Substitutions in a minibinder against a Burkholderiaceae DNA-binding protein

The starting design is a helical minibinder of 92 residues that rests mainly against the first helix of its target, a DNA-binding protein from Burkholderiaceae.

Target sequence: MTGEAELAARIAQTACQIREWCQRNDYAITIDDCIPERAAARVLGYRSPDALRKQVSDGRNLMNYRLRGNVRHYPVLDVARIIEAGWNRNGK

Starting design: SESRDERLREIAERFYREFVREMRRELGVSDSSELLEKFVLLIDLANWLFHAQRGDESAARMLRSQLARMSEAERRLIVRQLEKFAKALRSA

This is the structural model for those sequences.
């Protein structure tokens, strides 16, 4: 029971860190709280935006996205959830 | 930041059970993944409310945008829970 609340708090805190990092690095955050693919790739530690795009397209990274022009934008909460899921495997 | 993070986690732990109960009762939401996502959103809304009350216009816009995306029933429940959560944050 309390494990889920702790996970939620960690995801929310990571989301705040992502937003602060985006501001520091001049990545725009949309009004619906999304960031462009190149920012998401850097935050998640992908080699390139194309690597992230491929994993999402292949179904190996389950994030939602919206298109703005030809650029995918990912919800900050989805990116934060993926980060926290990675920590759960190795406890770091 | 760590003491603020610890306080947020403590409050989240207290409110998670009530939030889940209300989501099930009023909205019929029982999927654990959806419940987790909605609770993370509640935490984000509380943080945006805190900053909006201190003059952060960007936080105010995010808060309004998220609430506007909800159905009327969901908004009523979320606002009620948000008021309780924010009150707890002020008391801590």
């Amino acid at each position: 029971m309390t494990g889920e609340a702790e996970l939620a708090a960690r995801i929310a805190q990571t989301a705040c860190q992502i937003r602060e990092w985006c501001q520091r690095n001049d990545y725009a955050i949309t009004i619906d709280d999304c960031i462009p693919e190149r920012a998401a790739a850097r935050v998640l530690g992908y080699r390139s935006p194309d690597a992230l795009r491929k994993q999402v397209s292949d179904g190996r990274n389950l994030m939602n996205y919206r298109l703005r022009g030809n650029v995918r934008h990912y919800p900050v909460l989805d990116v934060a959830r993926i980060i926290e899921a990675g920590w759960n495997r190795n406890g770091k | 930041s760590e003491s603020r993070d610890e306080r947020l986690r403590e409050i989240a732990e207290r409110f998670y059970r009530e939030f889940v109960r209300e989501m099930r009762r009023e909205l019929g939401v029982s999927d654990s993944s959806e419940l987790l996502e909605k609770f993370v959103l509640l935490i984000d809304l509380a943080n945006w409310l805190f900053h909006a009350q201190r003059g952060d216009e960007s936080a105010a816009r995010m808060l309004r945008s998220q609430l506007a995306r909800m159905s009327e029933a969901e908004r009523r429940l979320i606002v009620r829970q948000l008021e309780k959560f924010a009150k707890a944050l002020r008391s801590a």

The binder's second helix supplies most of the interface. Its L36, F39, V40 and I43 gather around target A8 on a largely nonpolar surface, while D44 forms a salt bridge with target R19 and W48 lies against target R19 and D33. Binder E13 and Y16 meet the target's N-terminal end, and binder M62 and S65 reach the loop around target I31. All structures and binding outcomes described here are computed, and none has been measured. Each design is made from the running best and compared with it, and substituted positions always belong to the binder.

Design 1 changes V to A at position 40 and is expected to be a much weaker binder. V40 sits among target A8, I11, A12 and L77, whereas the alanine variant has no reliable placement on the target. Removing two methyl groups probably costs nonpolar packing that the starting interface cannot spare.

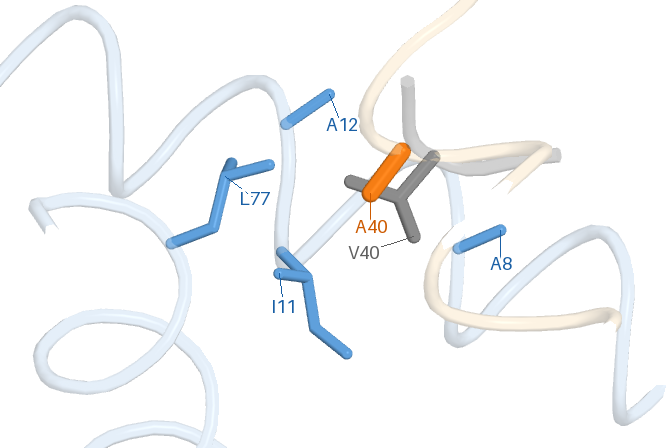
V to A at position 40 by target A8, I11, A12 and L77, with the variant laid onto the earlier pose, the old side chain gray, the new one orange and target residues blue. In every panel, a dashed line is a polar contact in that particular model; the text counts only contacts that most of the models share.

Design 2 combines E to S at position 13 with V to I at position 40, and a much weaker binder is expected. E13 originally touches target T2, and V40 occupies the nonpolar patch. No dependable complex emerges, and either the shorter serine or the bulkier isoleucine could be responsible.

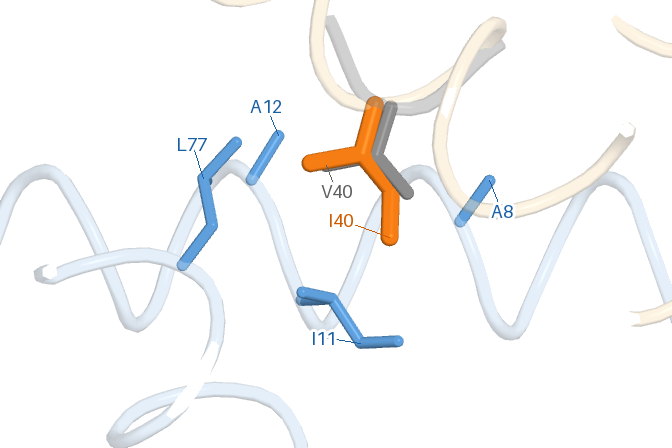
V to I at position 40, overlaid on the earlier pose, with target A8, I11, A12 and L77.

With R to T at position 9 and V to L at position 40, design 3 is expected to bind far more weakly. Its position on the target is uncertain. R9 has no persistent contact to lose here, so suspicion falls on leucine, which is longer than valine and branches differently, although the pair does not isolate it.

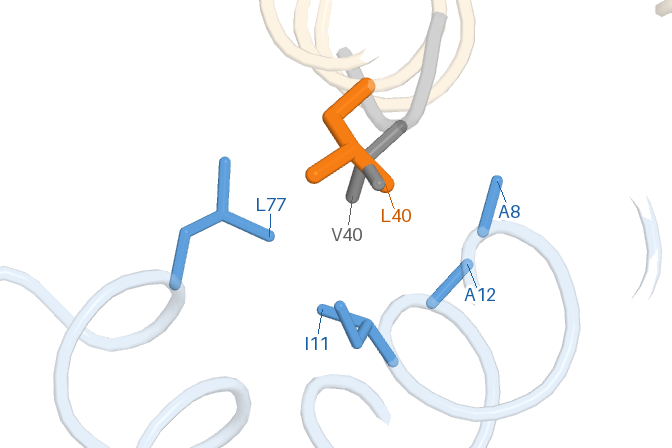
V to L at position 40 beside target A8, I11, A12 and L77.

Design 4 substitutes Y to V at position 16 and I to V at position 43. It is expected to be a much weaker binder. Y16 covers target E4 and A5, and I43 covers target A8 and A12. The variant docks unconvincingly, perhaps because the shorter side chains cannot reach a helix face made largely of small alanines.

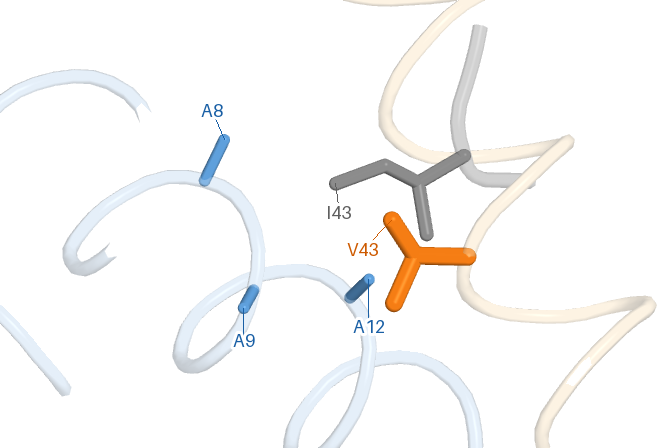
I to V at position 43 with target A8, A9 and A12.

Design 5, carrying R to Y at position 9 and F to W at position 39, is expected to be a far weaker binder. R9 lacks a regular partner, while F39 rests on target A8. The larger tryptophan ring may fit poorly there, but with no settled pose the tyrosine cannot be excluded as a cause.

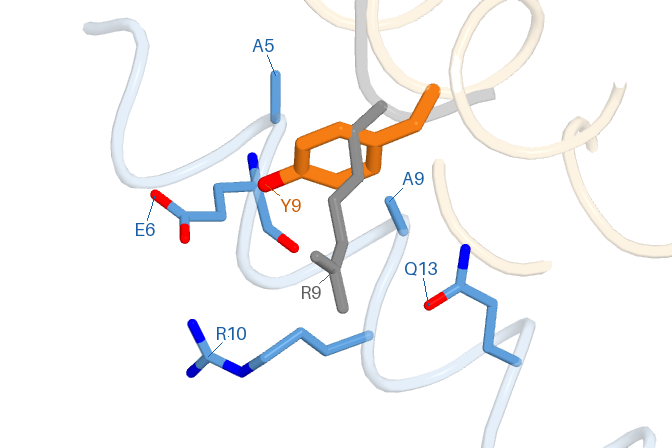
R to Y at position 9, superposed on the earlier pose, with target A5, E6, A9, R10 and Q13.

In design 6, D to L at position 5 accompanies V to W at position 40, and the expected result is a much weaker binder. D5 makes no lasting target contact in the starting design, and the variant cannot be placed with confidence. Tryptophan plausibly overfills the space that valine occupies between target I11 and L77.

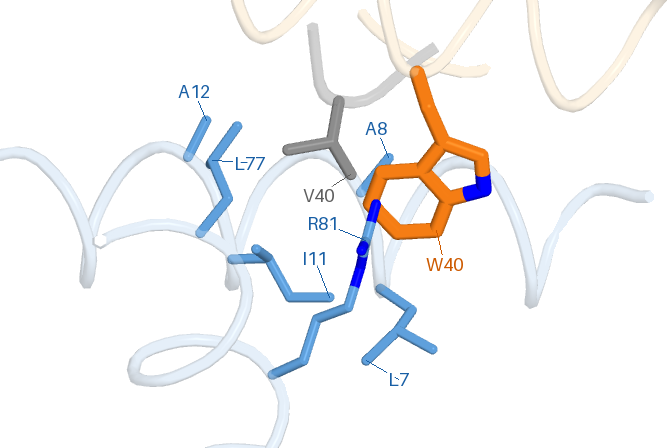
V to W at position 40 among target L7, A8, I11, A12, L77 and R81.

Design 7 makes R to Q at position 14 and W to F at position 48. It is expected to be a stronger binder, and both substitutions carry forward in the new running best. Neither residue at position 14 engages the target consistently. F48 keeps the tryptophan's contact with target R19 but no longer touches D33. A smaller ring may sit more comfortably along the arginine, away from the acidic group, though Q14 could contribute indirectly.

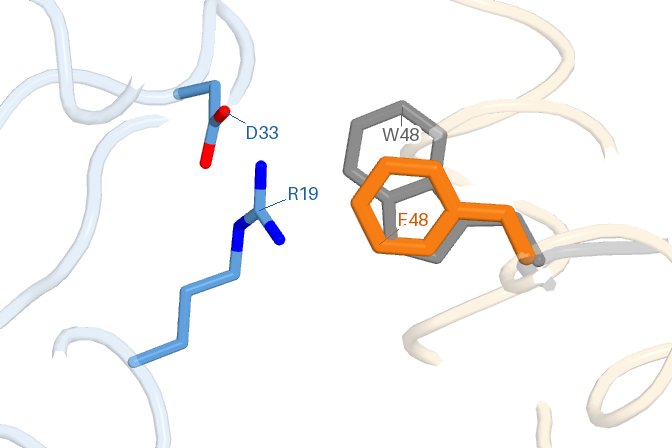
W to F at position 48 next to target R19 and D33.

Design 8 introduces A to W at position 12 and D to W at position 44, and is expected to be a much weaker binder. Binder A12 only grazes target A5, and D44 pairs with target R19 while lying near the like-charged D33. No credible pose remains. Added bulk and loss of the salt bridge probably outweigh any relief of repulsion.

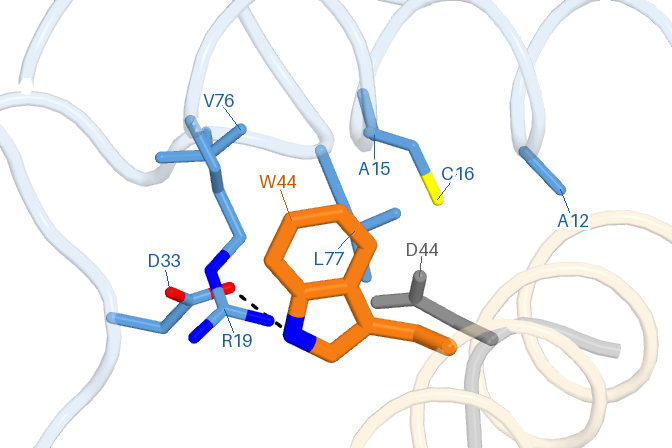
D to W at position 44 with target A12, A15, C16, R19, D33, V76 and L77.

E to V at position 13 and Y to A at position 16 give design 9, expected to be a far weaker binder. In the running best, E13 touches target M1, and Y16 spreads over target T2, E4 and A5. The variant finds no definite position, which suggests that the target's N-terminal end needs the reach of at least one of these side chains.

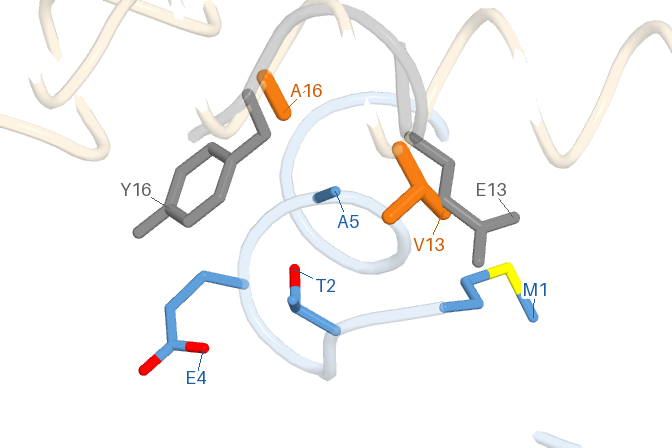
Y to A at position 16 and E to V at position 13, laid onto the earlier pose, with target M1, T2, E4 and A5.

Design 10 makes V to I at position 40 alone and is expected to be a weaker binder. Isoleucine keeps valine's contacts with target A8 and I11 but loses L77. Elsewhere, binder R69 moves away from the like-charged target R66 and meets D32, without offsetting the loss. A single extra methylene group appears enough to disturb the fit at position 40.

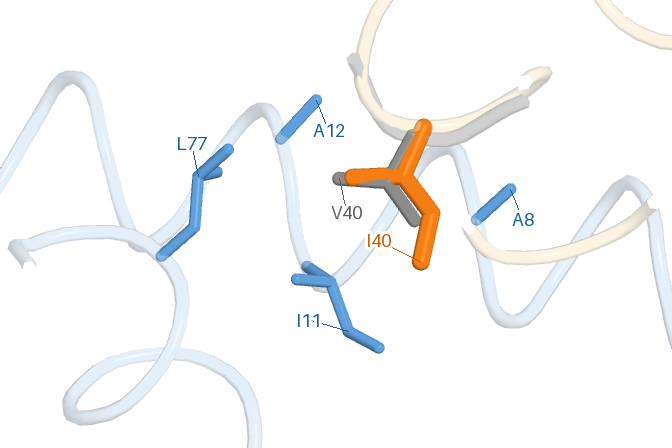
V to I at position 40 against target A8, I11, A12 and L77.

Design 11 pairs D to Y at position 5 with E to F at position 13. A much weaker binder is expected. In the running best, D5 lies against target Q13 with a backbone hydrogen bond, and E13 touches target M1. The modelled complex becomes unreliable, possibly because these edge positions suit polar groups better than aromatic rings.

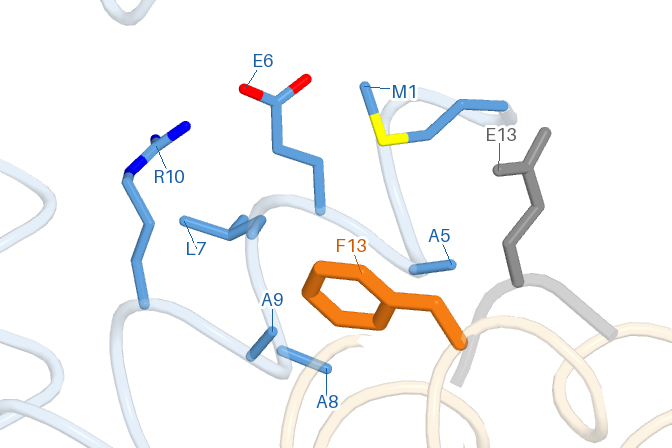
E to F at position 13, overlaid on the earlier pose, with target M1 and A5 through R10.

Design 12, with R to L at position 9 and D to Q at position 44, is expected to bind much more weakly. Binder R9 now rests on target A9, and D44 still pairs with target R19. The variant has no well-defined pose. Neutral glutamine cannot form the salt bridge, a likely cost, but the effect of leucine is not separated from it.

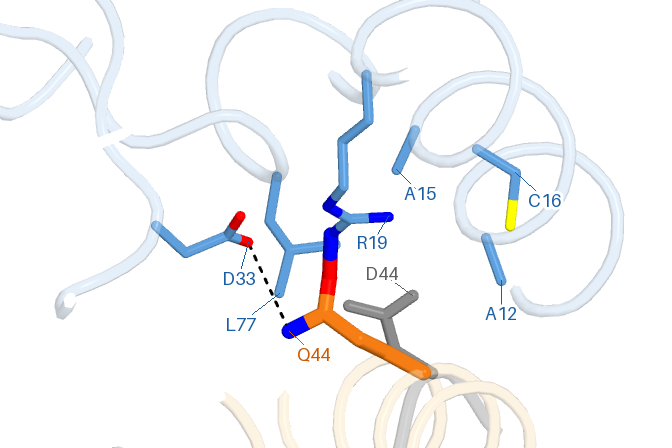
D to Q at position 44 near target A12, A15, C16, R19, D33 and L77.

Design 13 changes F to M at position 39 and F to Y at position 48, and is expected to be a weaker binder. M39 keeps target A8 but gives up the A5 contact made by the ring. Y48 stays on target R19 and adds a hydrogen bond to it. Binder R69 also gains target D32, while D5 loses its contacts with target Q13. The new hydrogen bond apparently does not repay the losses, although neither substitution is tested alone.

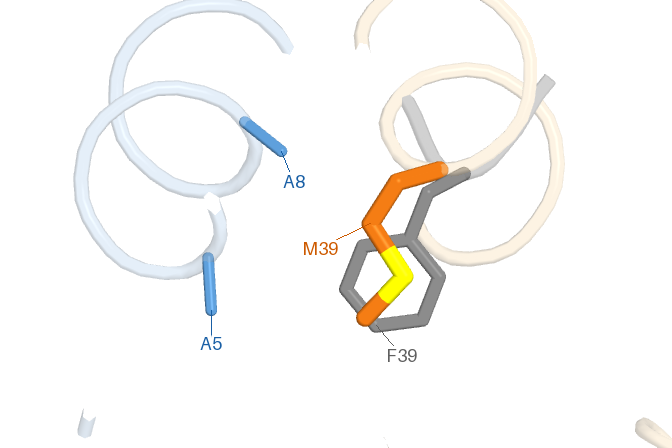
F to M at position 39 over target A5 and A8.

With L to R at position 41 and I to M at position 78, design 14 is expected to be a stronger binder, and it becomes the running best. L41 only brushes target L77, whereas R41 lies against it, and binder R69 picks up target D32. Position 78 has no sustained target contact before or after. Arginine's long aliphatic stem may supply packing while its charge stays in solvent, but the credit belongs to the pair.

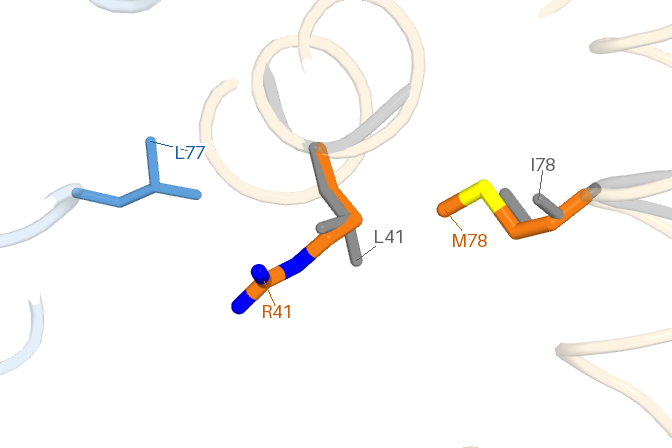
L to R at position 41 and I to M at position 78, with target L77.

Design 15 makes the single substitution E to M at position 37. It is expected to be a stronger binder and takes over as the running best. E37 sits near target D78, where the like charges repel, while M37 settles against target I11, L77 and R81. Binder E13 gains a contact with target G3 and a hydrogen bond to the backbone of E4, though it nears that residue's negative charge. Binder Y16 loses target A5, and binder N47 loses target C16. Methionine probably helps both by removing repulsion and by extending the nonpolar interface.

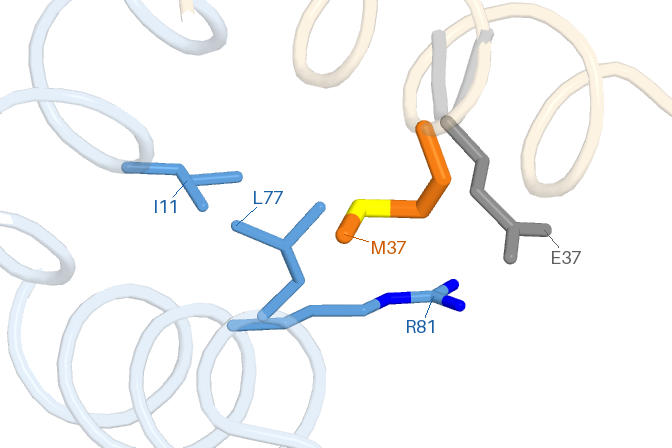
E to M at position 37 with target I11, L77 and R81.

Design 16 brings S to R at position 32 and M to R at position 62, and is expected to bind about as well as the running best, which is retained. R32 forms a salt bridge with target E4, where serine has no stable partner. M62 merely touches target D33, whereas R62 forms a salt bridge with it, contacts I29 and hydrogen bonds to the T30 backbone. These additions may be offset by the cost of desolvating and ordering two flexible, charged side chains.

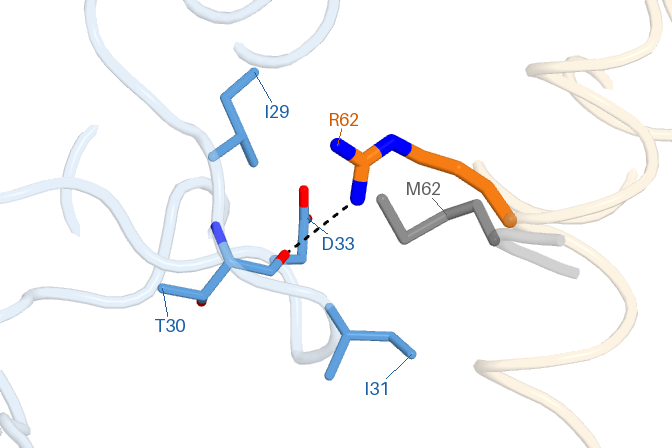
M to R at position 62 beside target I29, T30, I31 and D33.

Design 17 applies V to A at position 40 to the running best and is expected to be a comparable binder, so valine stays. Alanine keeps target A8 and I11 but loses A12 and L77. Binder L36 gains target I11, R41 regains L77 and Y16 regains A5, while E13 loses its contacts with target G3 and E4. The contrast with design 1 suggests that the accumulated substitutions, perhaps the nearby M37 and R41, cushion the loss of valine.

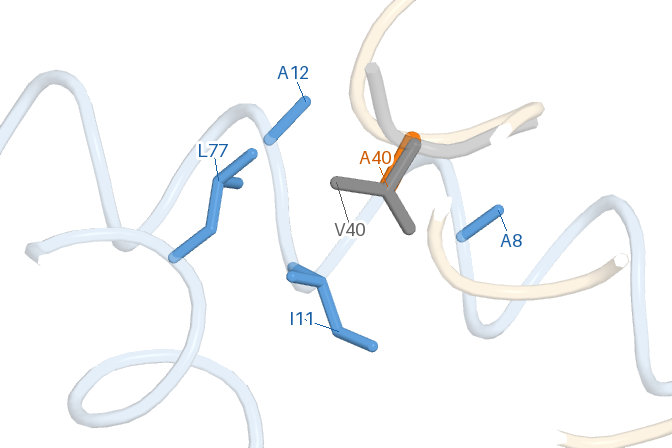
V to A at position 40 with target A8, I11, A12 and L77.

In design 18, L to V at position 36 and F to E at position 39 are expected to give a much weaker binder. L36 covers target E4, L7 and A8, and F39 covers A5 and A8. The variant has no trustworthy docking arrangement. Shortening one side chain and putting a charge on the other likely strips the nonpolar cover from target A8.

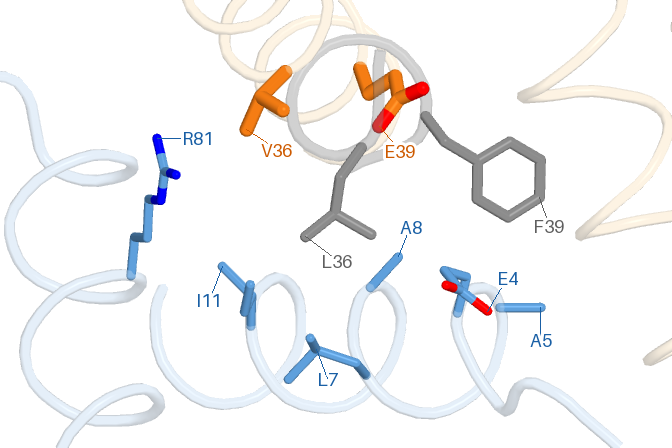
L to V at position 36 and F to E at position 39, superposed on the earlier pose, with target E4, A5, L7, A8, I11 and R81.

Design 19 combines A to M at position 12 with V to R at position 40 and is expected to be a far weaker binder. Binder A12 makes only glancing contact with target A5, while V40 sits among target A8, I11, A12 and L77. The pose becomes uncertain, plausibly because arginine brings bulk and charge into a tight nonpolar site, although methionine may also crowd the interface.

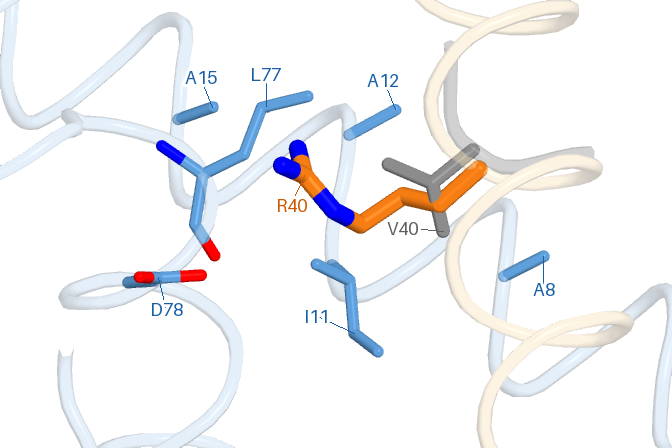
V to R at position 40 among target A8, I11, A12, A15, L77 and D78.

The overall best is design 15, which has a confidently modelled interface and is expected to be a much stronger binder than the starting design. It carries R to Q at position 14, E to M at position 37, L to R at position 41, W to F at position 48 and I to M at position 78.

Final design: SESRDERLREIAEQFYREFVREMRRELGVSDSSELLMKFVRLIDLANFLFHAQRGDESAARMLRSQLARMSEAERRLMVRQLEKFAKALRSA

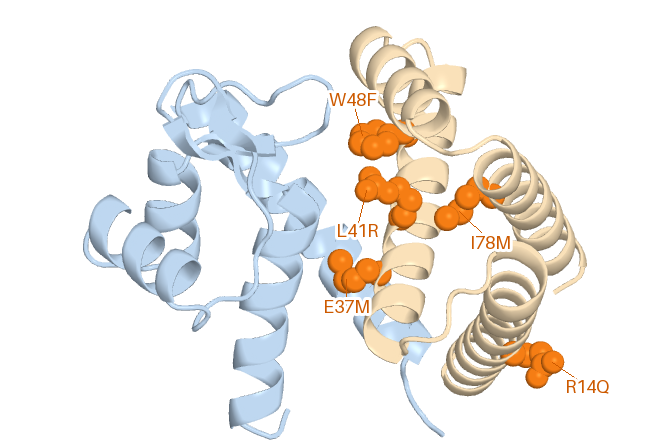
The whole final complex, with the target pale blue, the binder pale orange and the side chains that differ from the start as orange spheres.

The predictions favor a binder that covers the target's alanine-rich first helix with closely fitted nonpolar side chains: L36, F39, V40 and I43 around target A8, extended by M37 toward target I11, L77 and R81. Methionine in place of glutamate at position 37 is the only gain traced to one substitution. Position 40 suits valine and tolerates alanine in the improved background, while every design with a larger residue there fares worse.

Around this core, the predictions favor D44 paired with target R19 and phenylalanine at position 48 against the same arginine. They also favor keeping Y16 on target E4, and E13, which in the final design hydrogen bonds to the backbone of target E4, A5 and E6. These preferences rest on paired substitutions and are less certain. Binder M62, S65 and R69 complete the interface along target I31 to D33. The changes to avoid appear to be bulk at position 40, shortened or charged side chains around target A8, a negative charge near target D78 and loss of the salt bridge to R19. Additional salt bridges at the periphery bring no predicted gain in the design that adds them.